The starting design is a 91-residue helical minibinder, rich in glutamate, that has no dependable placement on its target, an orphan protein from Pseudoalteromonadaceae. The structures and binding effects described here are model predictions, and experiments might show otherwise.

Target sequence: MKHLMFGVFILLMLSACGKKAEPEQTEIQQSPEVTLGQQFDSYQGLAWQVVEALQNQSTAQHLQDLTLKLISSSTGLFLNLKAQLPECEASLQAMANVTEFQQQQSDDTEALKNEITINLEPELPEFAAASCYHAQQLLLNPLAIYKLAQQTGLAQDDYQSAKLKMIDSFARIKQLELITAID

Starting binder sequence: DEEEFTEEEEEEIEEYLEELFKDLEEAEDKGELFEFFKSLLDLLISPDKRRNLKPFAEFLKEFIKEYIEEDENVELLFEIIESIMEVAEEQ

Backbone model:
């Protein structure tokens, strides 16, 4: 049975999901009630900005800002995944802890108040299943790019390798969507 | 391996994708490129369509190469498709 249904059916479902599936979405609703699907969408949006920045060879500072924003906004995603993937509980909790960082405080200026410290070399628990490995890449990929952007001088090979790392996150998200069967 | 696409099915998908990419090319909006990329990801990795991943990915690459003039965007989309294929095969 050859099918028109194949192409049309897929697209209609995808378009409807992208536009109307979330009537309560606002640009700033970062709460525990946010669905896992919305959290995947938020991650993908920021990850795409990183990909664009890498393709355009943006400054190291811009790459740091984008990857920190992606990492720091992923706490809810990892905690939500923890609830759905109990075999990954220890790993996802450790990942969520890494995404929470303390601003270094100073009695000097506001610029010093905005310093952020992140654990660049987290020790993550041993993998229990492939799902845990896919989830870990969602933290490790942007973290590797952040670390790369702290080095002096970025060569074209650095931008290319970082781009491939960020792209890997999109594939991991799609695997996680299949594994969690979000409806 | 698995070949479920007939010439008729390929032609229908091709006409559909032509309209999508034509609208994208005329808009010149990078936000719309991301939305088309998300649609391509969902086509490649779907619970109902996963069985045809490899032939479908090859079809999309040929279509992308013919309809997107900018080599940088073609290379980006190819890298994305290859990464998805590699991750899917790790399972």
């Amino acid at each position: 049975m050859k099918h028109l249904m194949f192409g049309v059916f897929i697209l209609l479902m995808l378009s409807a999901c992208g536009k109307k599936a979330e009537p309560e979405q606002t640009e700033i609703q970062q709460s525990p009630e946010v669905t896992l699907g919305q959290q995947f969408d938020s991650y993908q949006g920021l990850a795409w900005q990183v990909v664009e920045a890498l393709q355009n060879q943006s400054t190291a500072q811009h790459l740091q800002d984008l990857t920190l924003k992606l990492i720091s906004s992923s706490t809810g995603l990892f905690l939500n995944l923890k609830a759905q993937l109990p075999e990954c509980e220890a790993s996802l909790q450790a990942m969520a802890n890494v995404t929470e960082f303390q601003q270094q405080q100073s009695d000097d200026t506001e610029a010093l108040k905005n310093e952020i410290t992140i654990n660049l070399e987290p020790e993550l628990p041993e993998f229990a299943a492939a799902s845990c490995y896919h989830a870990q890449q969602l933290l490790l990929n942007p973290l590797a790019i952040y670390k790369l952007a702290q080095q002096t001088g970025l060569a074209q090979d650095d931008y290319q390798s970082a781009k491939l790392k960020m792209i890997d996150s999109f594939a991991r998200i799609k695997q996680l969507e299949l594994i969690t069967a979000i409806d | 391996d698995e070949e479920e696409f007939t010439e008729e099915e390929e032609e229908e998908i091709e006409e559909y994708l032509e309209e999508l990419f034509k609208d994208l090319e005329e808009a010149e909006d990078k936000g719309e490129l991301f939305e088309f990329f998300k649609s391509l990801l969902d086509l490649l990795i779907s619970p109902d369509k996963r069985r045809n991943l490899k032939p479908f990915a090859e079809f999309l690459k040929e279509f992308i190469k013919e309809y997107i003039e900018e080599d940088e965007n073609v290379e980006l989309l190819f890298e994305i498709i290859e990464s998805i294929m590699e991750v899917a095969e790790e399972q």

Each variant is made from the template, meaning the best design so far, and is compared with it. All edits are to the binder.

## Positions 79 and 91

What does E79->K + Q91->M do? It is predicted to weaken binding. The edits reverse a charge in helix 5 and make the last residue hydrophobic. Neither design settles into a reliable pose, so no contact explains the decline, and the starting design remains the template.

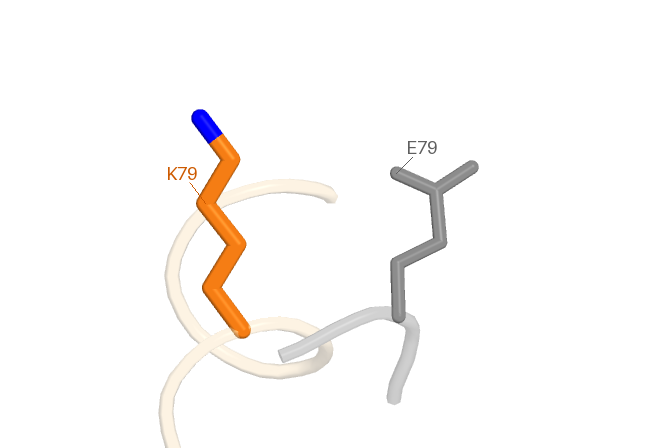
E79->K with the old binder laid onto the new pose and no target residue near enough to draw; close-ups show old side chains in gray, new ones in orange and target residues in blue. In every panel, a dashed line is a polar contact in that particular model; a bond that most other predictions lack is treated as absent in the text.

## Positions 6 and 12

How does T6->G + E12->M fare? This variant is predicted to bind more weakly. Glycine adds flexibility to the opening loop, and methionine removes a charge from helix 1. The binder's placement stays uncertain, leaving the cause unknown.

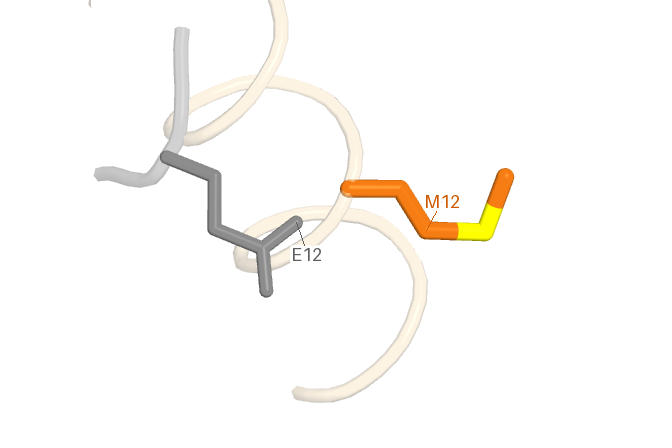
E12->M, with the old binder laid onto the new pose and no target residue in range.

## Positions 12 and 79

What comes of E12->Y + E79->G? The pair is inferior by the score. Helix 1 gains an aromatic ring and helix 5 loses a side chain. Glycine tends to destabilize helices, which may contribute, but there is no trustworthy interface to inspect.

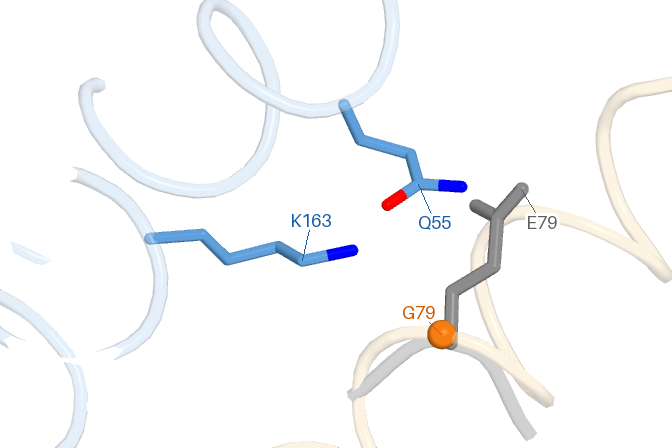
E79->G near target Q55 and K163, with the old binder laid onto the new pose.

## Positions 41 and 91

Does L41->E + Q91->S change the picture? It is predicted to diminish binding. A hydrophobic side chain in helix 2 becomes yet another acid, and the terminal residue shrinks. With the pose still unresolved, the effects of the edits cannot be told apart.

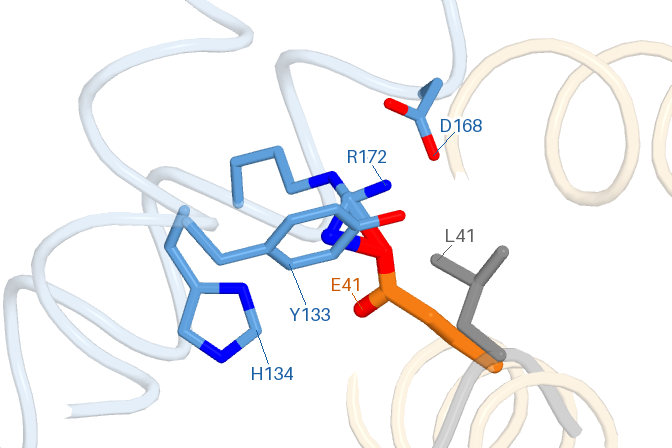
L41->E near target Y133, H134, D168 and R172, with the old binder laid onto the new pose.

## Positions 79 and 90

What about E79->F + E90->N? Binding is predicted to weaken. Both edits take negative charge off helix 5, one substituting an aromatic ring and the other an amide. The model again cannot place the binder with any certainty.

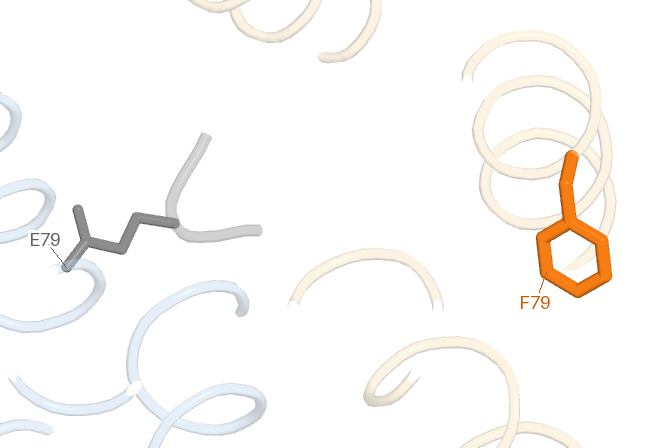
E79->F, with the old binder laid onto the new pose and no target residue close by.

## Positions 12 and 34

How does E12->M + F34->H compare? It is inferior by the score. Histidine keeps a ring in helix 2 but makes it smaller and more polar. No reliable pose emerges, and since E12->M was also in an earlier unfavorable pair, the blame cannot be fixed on histidine.

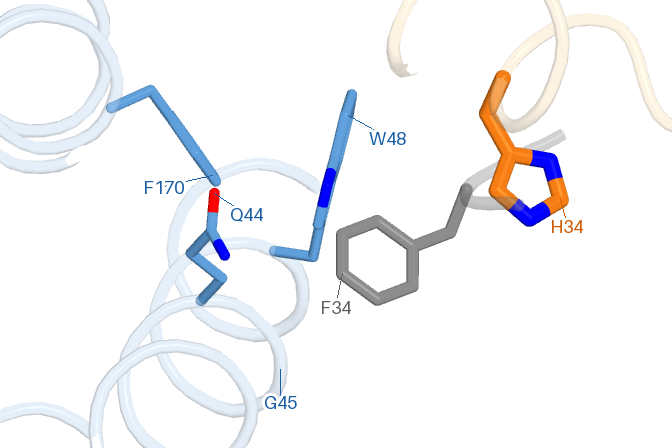
F34->H with target Q44, G45, W48 and F170.

## Positions 8 and 41

What follows from E8->Q + L41->W? The variant is predicted to bind more weakly. Helix 1 loses a charge and helix 2 gains a very bulky side chain, with no dependable contacts to account for the result. The starting design is still the template.

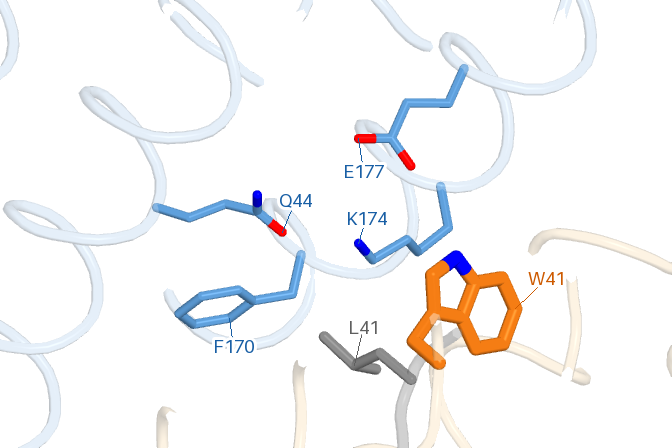
L41->W with target Q44, F170, K174 and E177.

## Positions 83 and 84

What happens with S83->A + I84->Y? The pair is predicted to strengthen binding, and the binder now takes a well-defined pose. In helix 5, A83 lightly brushes target I167 and A171, while Y84 rests against target A171 and K174.

Alanine favors a helix and suits a close approach to nonpolar residues. Tyrosine offers a broad ring that can cover a small alanine and the hydrocarbon stem of a lysine. Either edit could be responsible, and both go into the new template.

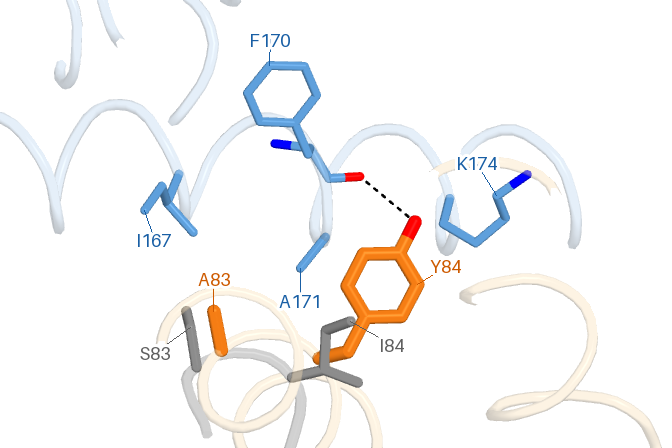
I84->Y + S83->A with target I167, F170, A171 and K174, the old binder laid onto the new pose.

## Positions 25 and 27

What is the effect of E25->T + A27->W? Predicted binding is about the same. These positions, in helix 1 and the loop after it, make no lasting contact with the target before or after the edits. The pose shifts, but the large tryptophan finds no partner, and the edits are not kept.

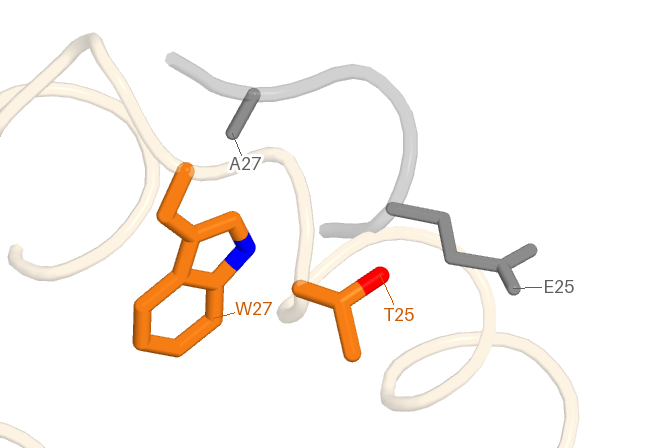
E25->T + A27->W, with the old binder laid onto the new pose and no target residue near enough to draw.

## Positions 37 and 87

Where does F37->V + V87->D lead? It is predicted to weaken binding greatly, and the defined pose is lost. In the template, F37 of helix 2 lies against target F170, and V87 of helix 5 nestles among target A171, R172 and Q175.

One edit shrinks a hydrophobic contact. The other puts a charge, with poor helix propensity, where a nonpolar side chain fitted closely. Burying aspartate could be costly even beside an arginine, though this variant alone cannot separate the two edits.

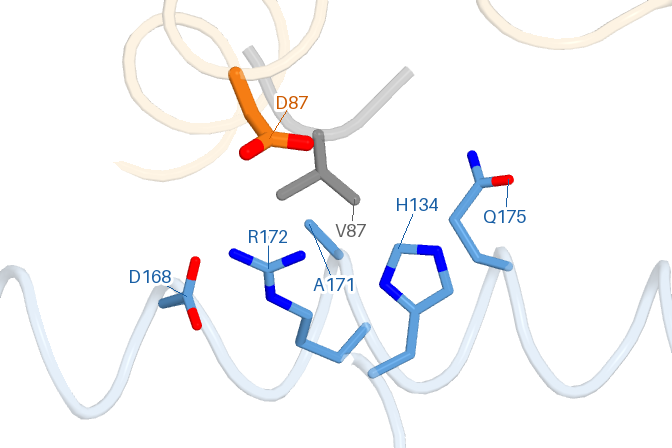
V87->D with target H134, D168, A171, R172 and Q175, the variant laid onto the earlier design's pose.

## Positions 25 and 88

How does E25->M + A88->G turn out? It is predicted to diminish binding, and the placement becomes unreliable. Binder E25 had no steady partner, and A88 only grazed target Q175. Such sparse contacts explain little, although glycine may loosen the end of helix 5 next to V87.

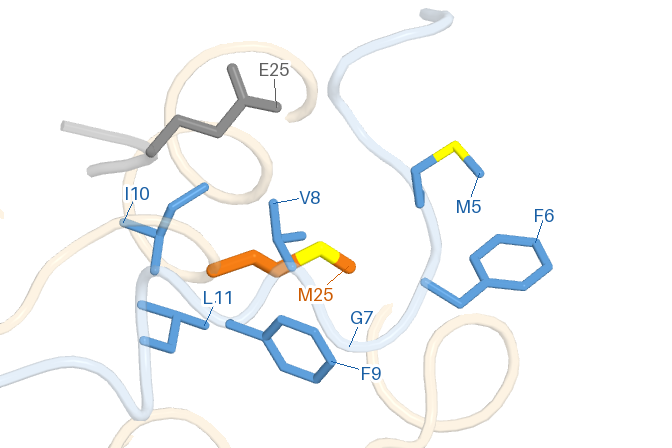
E25->M with target M5, F6, G7, V8, F9, I10 and L11, the variant laid onto the earlier design's pose.

## Positions 30 and 79

What does K30->Y + E79->D bring? The variant is roughly level by the score. At the start of helix 2, Y30 keeps the backbone hydrogen bond to target W48 and the contact with target E52 that K30 had, and also leans on W48.

The shorter D79 still touches target L164 but gives up the hydrogen bond to Q160 and the salt bridge with K163. The pose shifts, and binder I80 gains contact with target W48. Added packing may offset the lost polar bonds. The template stays as it is.

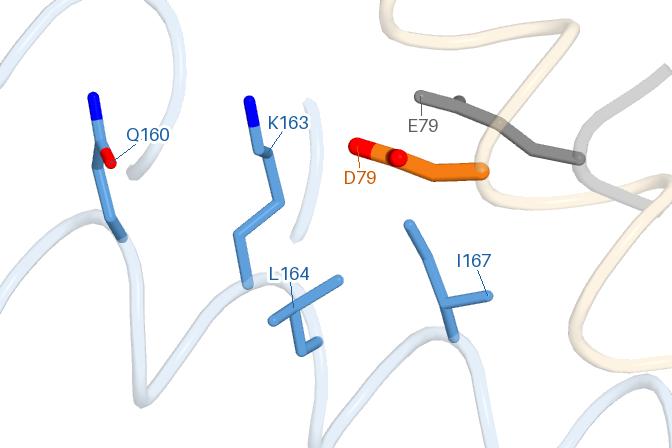
E79->D with target Q160, K163, L164 and I167.

## Positions 22 and 79

And K22->F + E79->I? This pair is predicted to bind more weakly, with no dependable pose. Binder K22 in helix 1 had no lasting target contact, whereas E79 bonded to target Q160 and K163 and lay against L164.

Isoleucine can make neither polar bond. Aspartate lost them too and was tolerated, so keeping a negative charge near K163 may be what matters. The new phenylalanine could also contribute.

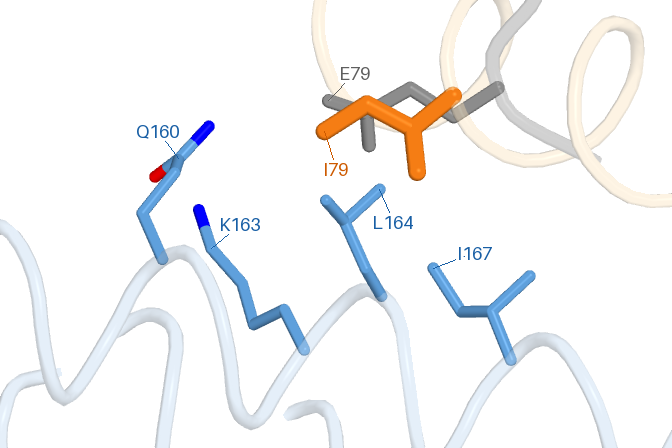
E79->I with target Q160, K163, L164 and I167.

## Positions 49 and 80

What results from K49->R + I80->F? Binding is predicted to strengthen. Position 49 in helix 3 stays clear of the target with either side chain. In helix 5, I80 touched target I167, while F80 reaches W48 and F170 as well.

The larger ring seems well suited to spanning this aromatic, hydrophobic patch, making it the likelier cause, though it is not tested alone. The pose shifts, and binder F37 loses its contact with target F170. Both edits join the template.

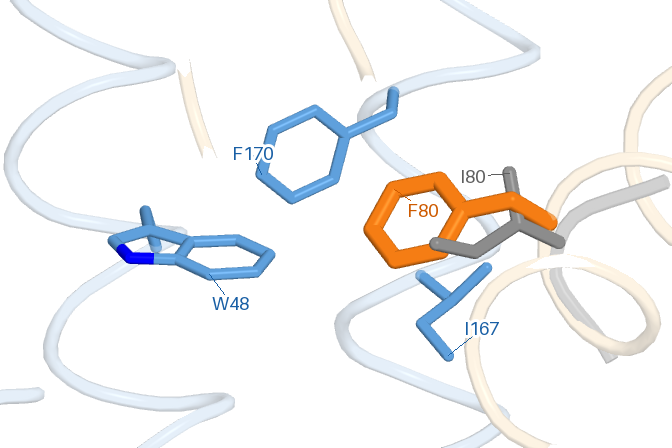
I80->F with target W48, I167 and F170.

## Positions 30 and 38

Does K30->S + K38->M make a difference? Predicted binding is essentially unchanged. In helix 2 of the current template, K30 only skims target W48 and E52, and K38 skims target D41. After the edits and a shift in pose, S30 hydrogen-bonds to W48 and E52, and M38 rests on target F170.

The new contacts bring no net gain, perhaps because removing lysines near acidic target residues has a cost of its own. Neither edit is carried forward.

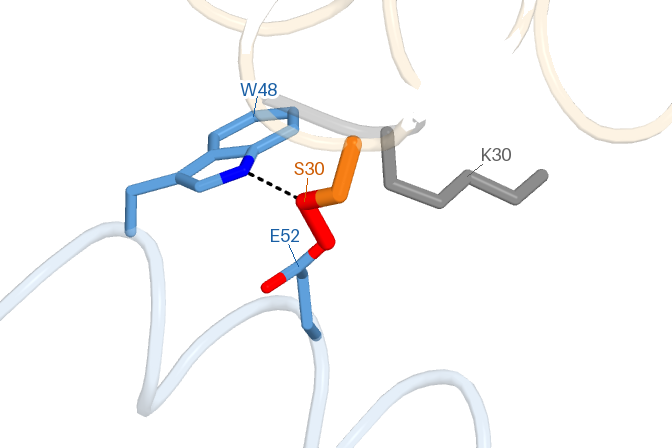
K30->S with target W48 and E52, the old binder laid onto the new pose.

## Positions 37 and 86

How does F37->V + E86->R perform? It is predicted to boost binding. V37 keeps the contact with target W48 that F37 makes in this template. E86 in helix 5 had no steady partner, but R86 comes just within reach of target D168, replacing a like charge with an opposite one.

Elsewhere, binder L41 now meets target K174, R50 meets target L178, and Y84 hydrogen-bonds to target Q175. A smaller residue at 37 may let the helices seat better, but the credit cannot be divided. The result also points to V87->D as the likelier problem in the earlier pair with F37->V, although that template lacked F80. This variant becomes the template.

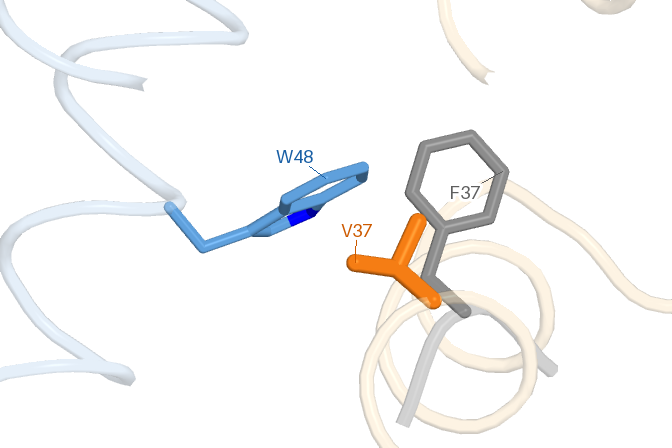
F37->V with target W48.

## Positions 48 and 91

What does D48->Q + Q91->N achieve? The score is about even. Binder position 48 in helix 3 has no lasting target contact in either form. At the chain's end, Q91 brushed target A130, H134, Q175 and I179, while N91 forms a hydrogen bond to Q175. A bond from an exposed, probably mobile terminus may be worth little, and the template is retained.

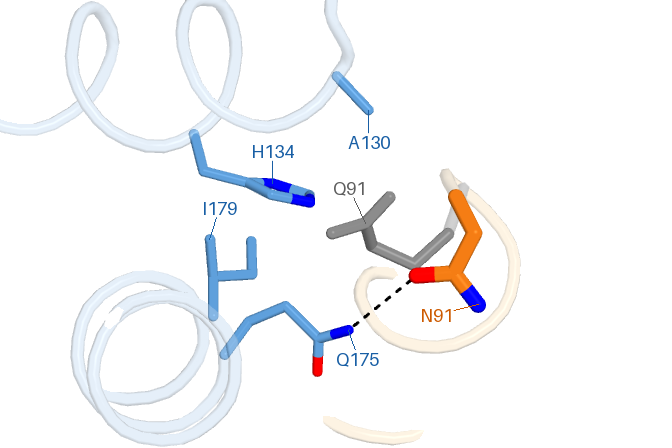
Q91->N with target A130, H134, Q175 and I179.

## The overall design

The best design carries F37->V + K49->R + I80->F + S83->A + I84->Y + E86->R. It is predicted to bind far more tightly than the starting design, through a confidently modelled interface.

Final binder sequence: DEEEFTEEEEEEIEEYLEELFKDLEEAEDKGELFEFVKSLLDLLISPDRRRNLKPFAEFLKEFIKEYIEEDENVELLFEFIEAYMRVAEEQ

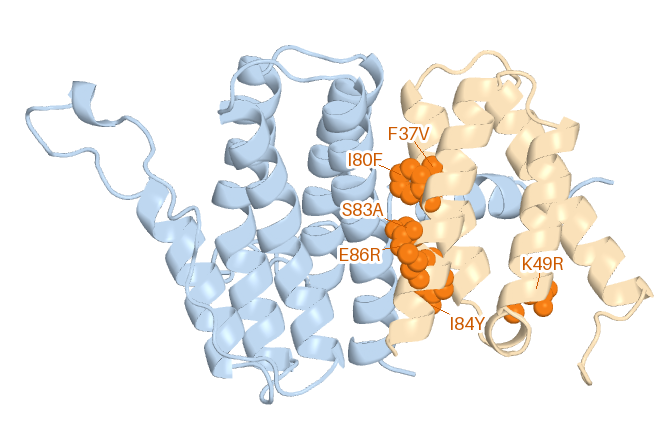
The whole final complex, with the target pale blue, the binder pale orange and the side chains that differ from the start as orange spheres.

## What this target wants

The predictions favor hydrophobic side chains from binder helices 2 and 5 over the target's W48, I167 and F170. Binder F80 spans all three. L33, F34, V37 and L76 surround target W48, and F34 and L41 cover F170. Aromatic rings suit positions 34 and 80, while valine is enough at 37 alongside F80.

Further along, the favored design has a small alanine at 83, a tyrosine at 84 that lies on target A171 and K174 and bonds to Q175, and a compact nonpolar valine at 87. Binder I45 and R50 cover target L178.

Complementary charges line the edges. Binder E79 pairs with target K163, D42 with K174 and E90 with R172, and R86 lies near target D168. Binder D42 also sits close to the like charge of target E177, a possible weak point that was not tested.

The predictions argue against a charge at 87, glycine in helix 5, losing the acid at 79, and replacing L41 with glutamate or tryptophan, although each was tried only alongside another edit. Extra hydrogen bonds at 30 or 91 and bulk away from the interface bring no predicted gain.